# Tuning a minibinder against a Hyphomicrobium cupin

The target is a cupin domain-containing protein from Hyphomicrobium sp.

Target sequence: MNIHDVSTLLDAMPVAHVTPDMSEGDAIDCMRVLGTFQGCLMGLVHFHGQTGWERHAGGDEMLFILEGETELTQLTPDGEIQKTARKGDVVQIPAGVWHSQRTLSPVKLMFLTVSEGSEGRATRPTGP

Starting binder: NEYRSKIIALLIKYLRENNDSEEAIEFVQSILKEMSKIEKDKELSEEEKDEALEKIYKDLMEFIESQ

Modelled complex:
């Protein structure tokens, strides 16, 4: 049985400034691993900026926002959906859906993400 | 890179098999750090990065099997 003091852990993580074209290594450096949950990697990030685009065909992604405010963009067949999440919110992103974030203030979050079938792109994906 | 996703999948499996112990998490973070160094190395071509990640994947498979 593990207990994680995520607030203390996130407070010790310096803010990572992210851009859509950052390397995979820079992305790996931004996170702290807590363990696993139901086949997901469970971890923490503290960041500010604009992410690239991601999707995870292997399962839904969960984000728990512990500090800050972030605008999430999700692509749809007919365009896009844009919503803002803030401290105390849980974001649920369906499997296979392209999404990105633009933070309005530095964000501290916990994530549950599936590795299988995951893709990333610096620019807005074209097509379905 | 195809090996990046494969390595992370193995790391998730390793964490589960070891009940997310502190030692297993530290090991996983050390592997992630090695991957980060490879991905950030400006002296490596994309082909050389693929080969380095493939080696990590194969070494990790051998390590897990020896457990």
């Amino acid at each position: 049985m593990n207990i994680h003091d995520v607030s203390t852990l996130l407070d010790a993580m310096p803010v990572a400034h992210v851009t859509p074209d950052m390397s995979e290594g820079d992305a790996i450096d931004c996170m702290r691993v807590l363990g696993t949950f139901q086949g997901c990697l469970m971890g923490l990030v503290h960041f500010h900026g604009q992410t690239g685009w991601e999707r995870h065909a292997g399962g839904d992604e969960m984000l728990f926002i512990l500090e800050g405010e972030t605008e999430l963009t999700q692509l749809t067949p007919d365009g896009e959906i844009q919503k803002t999440a803030r401290k105390g919110d849980v974001v649920q992103i369906p499997a296979g859906v392209w999404h990105s974030q633009r933070t309005l203030s530095p964000v501290k979050l916990m994530f549950l993400t599936v590795s299988e079938g995951s893709e990333g792109r610096a620019t807005r994906p074209t097509g379905p | 890179n195809e090996y990046r996703s494969k390595i992370i999948a193995l790391l998730i499996k390793y964490l589960r098999e070891n009940n997310d112990s502190e030692e297993a998490i530290e090991f996983v973070q050390s592997i992630l750090k090695e991957m980060s160094k490879i991905e950030k190395d400006k002296e490596l071509s994309e082909e050389e990065k693929d080969e380095a990640l493939e080696k990590i994947y194969k070494d990790l498979m051998e390590f897990i099997e020896s457990q």

Every structure here is computed, and every verdict on binding is a prediction, not a measurement.

## Candidate 1

Is I8V+D20T+I25N favourable or unfavourable for binding? It is predicted to be strongly unfavourable, so the starting binder remains the working design.

Binder loop residue D20 hydrogen-bonds to the side chain and backbone of target T36, whereas T20 only rests against target M1. V8 scarcely reaches target S115, and N25 adds a backbone bond to target L34. The lost loop bonds may matter, but the three mutations cannot be separated.

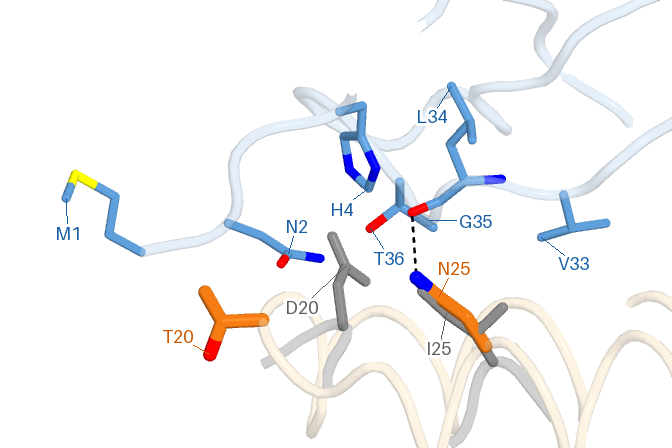
D20T and I25N near target M1, L34 and T36, with old side chains gray, new ones orange and target residues blue. Only one of the repeated predictions is pictured each time, with dashes for its possible hydrogen bonds; the text follows the consensus of the predictions, so the two can differ.

## Candidate 2

What is the likely effect of I8L? Likely no real change in binding, and it is not kept.

In the binder's first helix, I8 lies against target S115, which leucine only grazes. That contact seems to contribute little.

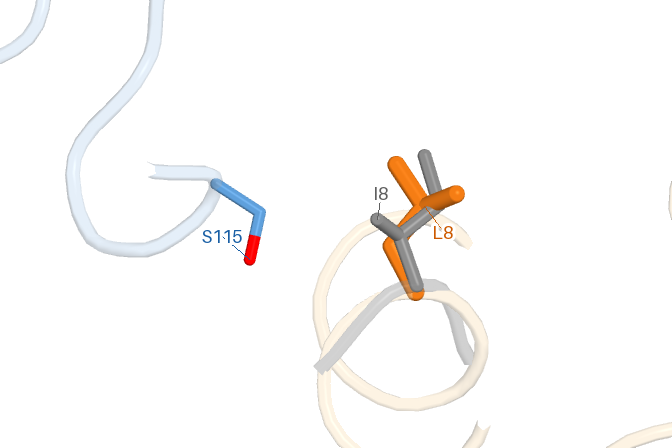
I8L beside target S115.

## Candidate 3

Should L15Y count as a gain-of-binding variant? No, it is predicted to lose much of its binding.

L15, also in the first helix, sits against the target strand at G35 and T36. With tyrosine, no reliable bound arrangement emerges. A bulky ring may not fit so close to the strand.

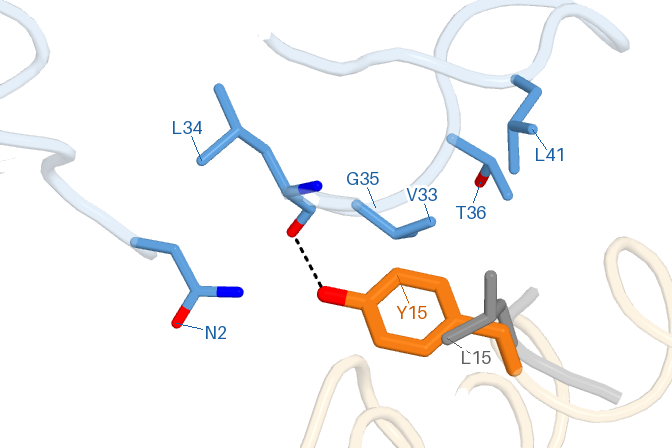
L15Y near target G35 and T36.

## Candidate 4

How does L15Y+N19L affect binding strength? Predicted strength falls sharply.

Binder loop residue N19 only brushes target N2. Again the binder cannot be placed with confidence, so leucine here does not rescue L15Y.

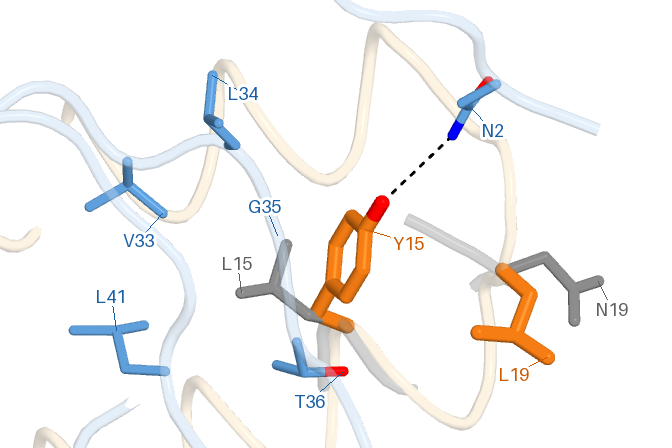
L15Y and N19L near target N2, G35 and T36.

## Candidate 5

Does R16Q make the binder bind better? No, predicted binding stays about the same, and R16 stays.

Both side chains lean on target T36 from the first helix, suggesting that this contact needs no positive charge.

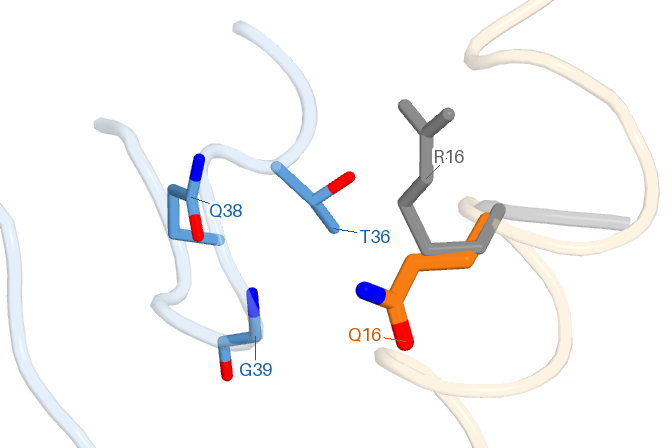
R16Q beside target T36, Q38 and G39.

## Candidate 6

Does D20L+K40Y disrupt association with the target? Yes, severely, according to the prediction.

Leucine cannot make the side-chain bonds of D20 to target T36. In the second helix, tyrosine cannot form the salt bridges of K40 to target D26 and D29. No trustworthy placement results, and either mutation could be responsible.

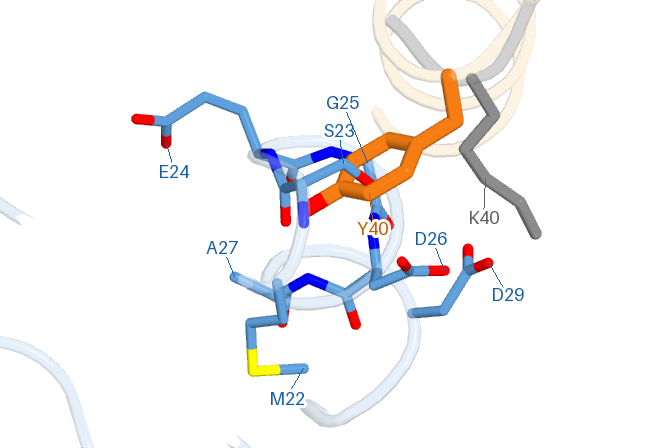
K40Y, overlaid on the earlier design's pose, near target G25, D26 and D29.

## Candidate 7

Is K40P favourable or unfavourable? The prediction is unfavourable.

Proline gives up the salt bridges to target D26 and D29 and makes no lasting contact of its own. Losing the charge is a plausible cause, and proline may also strain the helix.

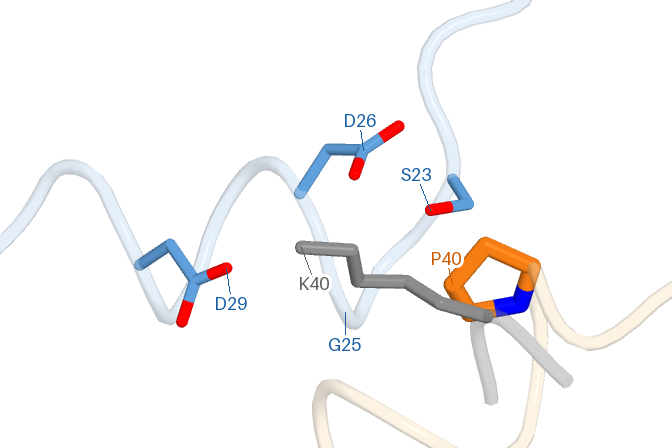
K40P near target D26 and D29.

## Candidate 8

What is Q29L+L32F likely to do? Predicted binding hardly changes, so neither mutation is kept.

In the second helix, L29 trades glutamine's bond to the backbone of target V33 for packing against target I28 and V33. L32 contacts target I28 and M31, but F32 makes only glancing contacts. The binder shifts, and gains elsewhere may offset the losses.

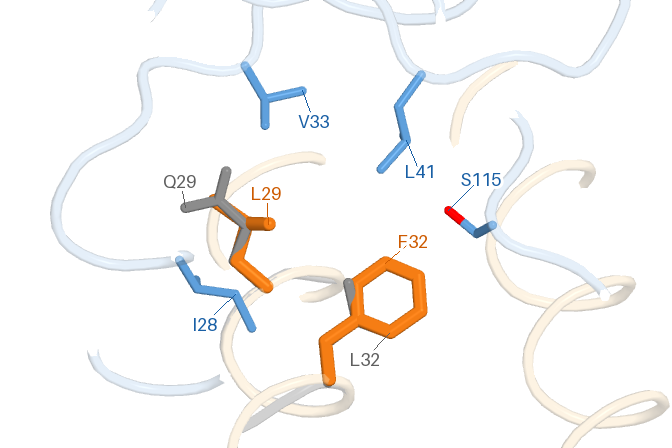
Q29L and L32F near target I28, V33 and L41, with the old binder overlaid on the new pose.

## Candidate 9

Is I8F a gain-of-binding variant? Yes, it is predicted to gain binding and becomes the working design.

Where isoleucine meets target S115, phenylalanine reaches the hydrophobic target residues M31 and L41. The ring probably covers a greasy patch that the smaller side chains tried here do not reach.

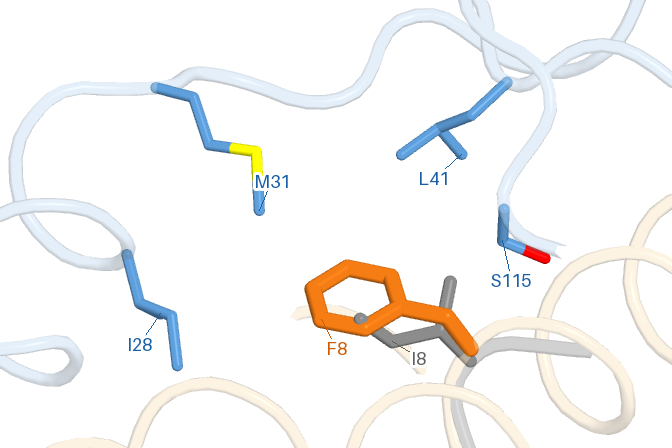
I8F among target I28, M31, L41 and S115.

## Candidate 10

What impact does I12V+R16Q+D20E have on binding strength? Computed strength decreases, so the working design stands.

V12, in the first helix, keeps isoleucine's contacts with target T36, G39 and L41, and Q16 rests on target T36. The longer E20 still bonds to that threonine's side chain but no longer to its backbone. This makes D20E the likeliest cause, though it is not isolated.

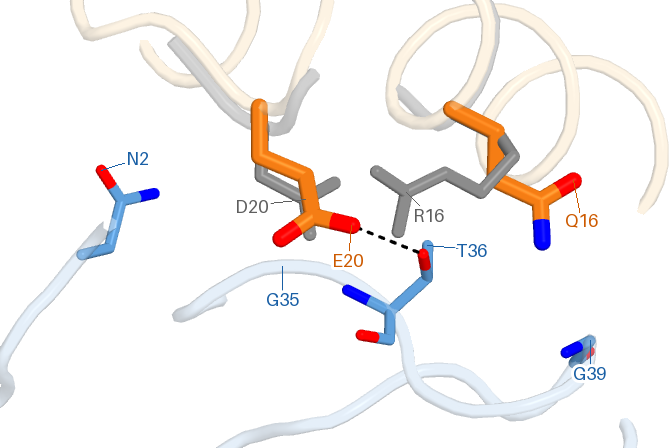
D20E and R16Q near target N2, G35 and T36.

## Candidate 11

Does S5E+I12V+E39L improve binding? Yes, predicted binding goes up, and all three mutations join the working design.

Binder S5 bonds to the backbone of target S115, while the longer E5 lies against target E116 and bonds to the backbone of target G117. V12 preserves its contacts. L39, in the second helix, still meets target E24 and G25 but removes a negative charge beside an acidic patch. Either that relief or the new reach of E5 could explain the gain.

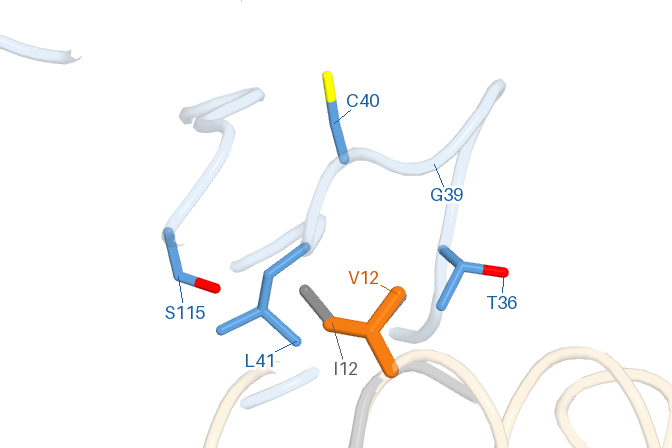
I12V among target T36, G39 and L41.

## Candidate 12

Does A9V+R16E disrupt association? No, association is predicted to strengthen, and both mutations enter the working design.

In the first helix, A9 hardly reaches target S115, whereas valine settles against target S115 and E116. E16 keeps the contact with target T36 and adds a hydrogen bond to the backbone of target G39. Both changes look useful, but neither is tested alone.

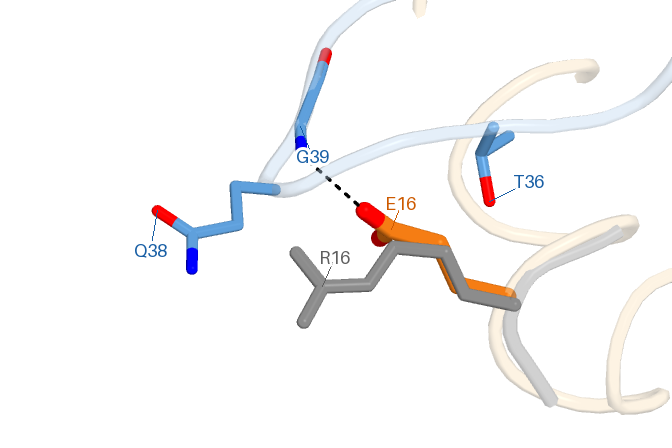
R16E beside target T36, Q38 and G39.

## Candidate 13

Is D20E+Q29N favourable or unfavourable for binding? It is computed to be unfavourable and is dropped.

N29 preserves glutamine's contacts with target V33, while E20 again loses the bond to the backbone of target T36. The repeat suggests that glutamate is too long here, although Q29N may contribute.

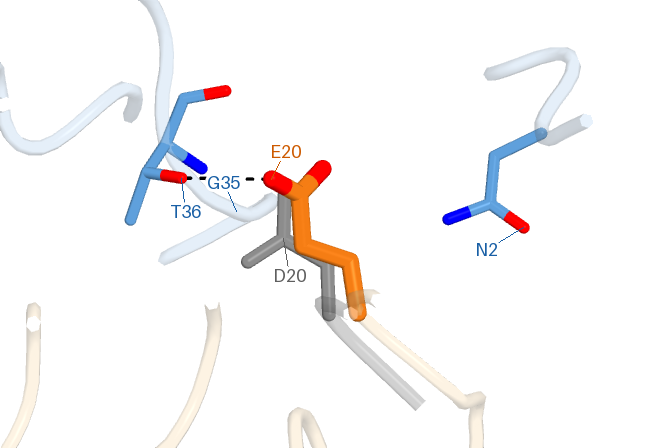
D20E near target N2, G35 and T36.

## Candidate 14

What is the likely effect of K40Y? Likely a loss in binding.

Tyrosine hydrogen-bonds to target D26 but gives up lysine's salt bridge to target D29. Binder S36 also loses its packing against target G25 and I28. As with proline, an uncharged residue seems a poorer match for this acidic helix.

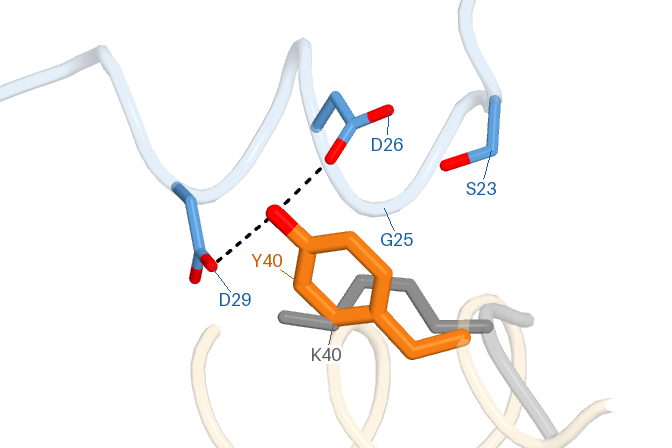
K40Y near target G25, D26 and D29.

## Candidate 15

Should S36D be considered a gain-of-binding variant? No, it is predicted to lose binding.

From the second helix, the small S36 hydrogen-bonds to target D29 and the backbone of target G25. Aspartate loses these bonds and brings a negative charge close to target D29, probably adding repulsion.

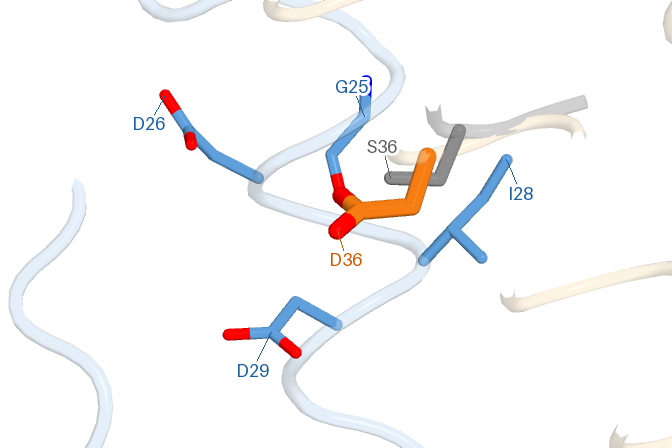
S36D near target G25, I28 and D29.

## Candidate 16

How does E5I+L15M+D20N change binding strength? Predicted strength is essentially unaffected, and the working design stays.

I5 loses the bond to target G117, while the flexible M15 keeps leucine's contacts and adds target V33. N20 retains aspartate's bonds to the side chain and backbone of target T36. Length and hydrogen bonding may therefore matter more than charge at binder position 20, though gains and losses could be cancelling.

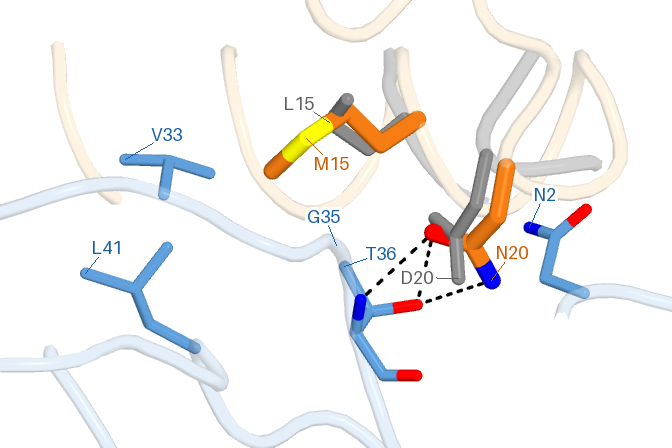
D20N and L15M near target N2, V33, G35 and T36.

## Candidate 17

Does S36Y+K40L make the binder bind better? No, it is predicted to bind far worse and is discarded.

Y36 holds no stable contact where serine bonds to target G25 and D29. L40 loses the salt bridge and lies against target M22 instead. Removing both polar links to the acidic helix probably explains the drop.

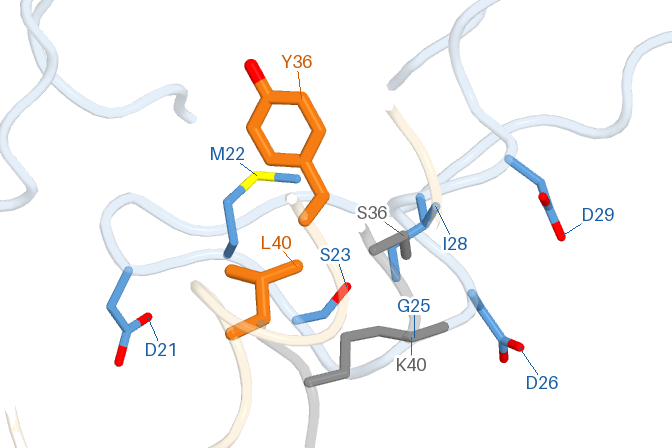
K40L and S36Y near target M22, G25, D26 and D29.

## What this target wants

The best design is candidate 12, which carries S5E+I8F+A9V+I12V+R16E+E39L. It is predicted to bind far better than the starting binder, with a confidently modelled interface.

Final binder: NEYREKIFVLLVKYLEENNDSEEAIEFVQSILKEMSKILKDKELSEEEKDEALEKIYKDLMEFIESQ

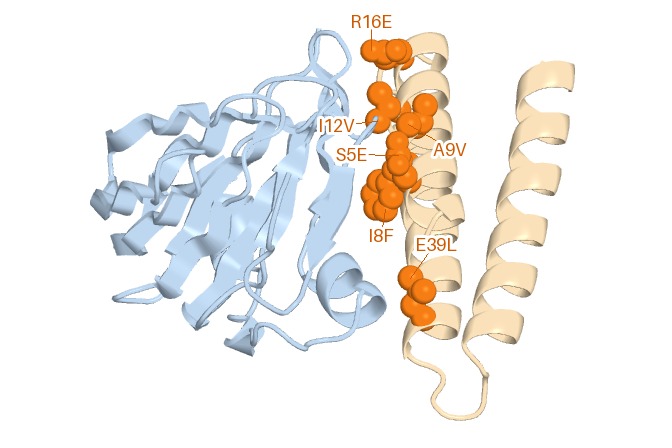
The final complex, with the target pale blue, the binder pale orange and side chains that differ from the start as orange spheres.

In the binder's first helix, the predictions favor phenylalanine at position 8, against target I28, M31 and L41. It is the only improvement isolated to one mutation. Position 15 appears to need a non-aromatic hydrophobic side chain against target G35 and T36. E5, V9, V12 and E16 are supported only in combination, with the glutamates bonding to target backbone and the valines supplying compact packing.

In the binder's loop, the predictions favor aspartate at position 20, or possibly asparagine, bonding to both the side chain and backbone of target T36. Facing the target's acidic helix, they favor a small hydrogen-bonding serine at binder position 36 and a positive lysine at 40, with L39 again supported only in combination.

They argue against tyrosine at binder position 15, acid or bulk at 36, and uncharged replacements at 40. Glutamate, threonine and leucine at 20 also look risky, though each is tried only alongside other mutations.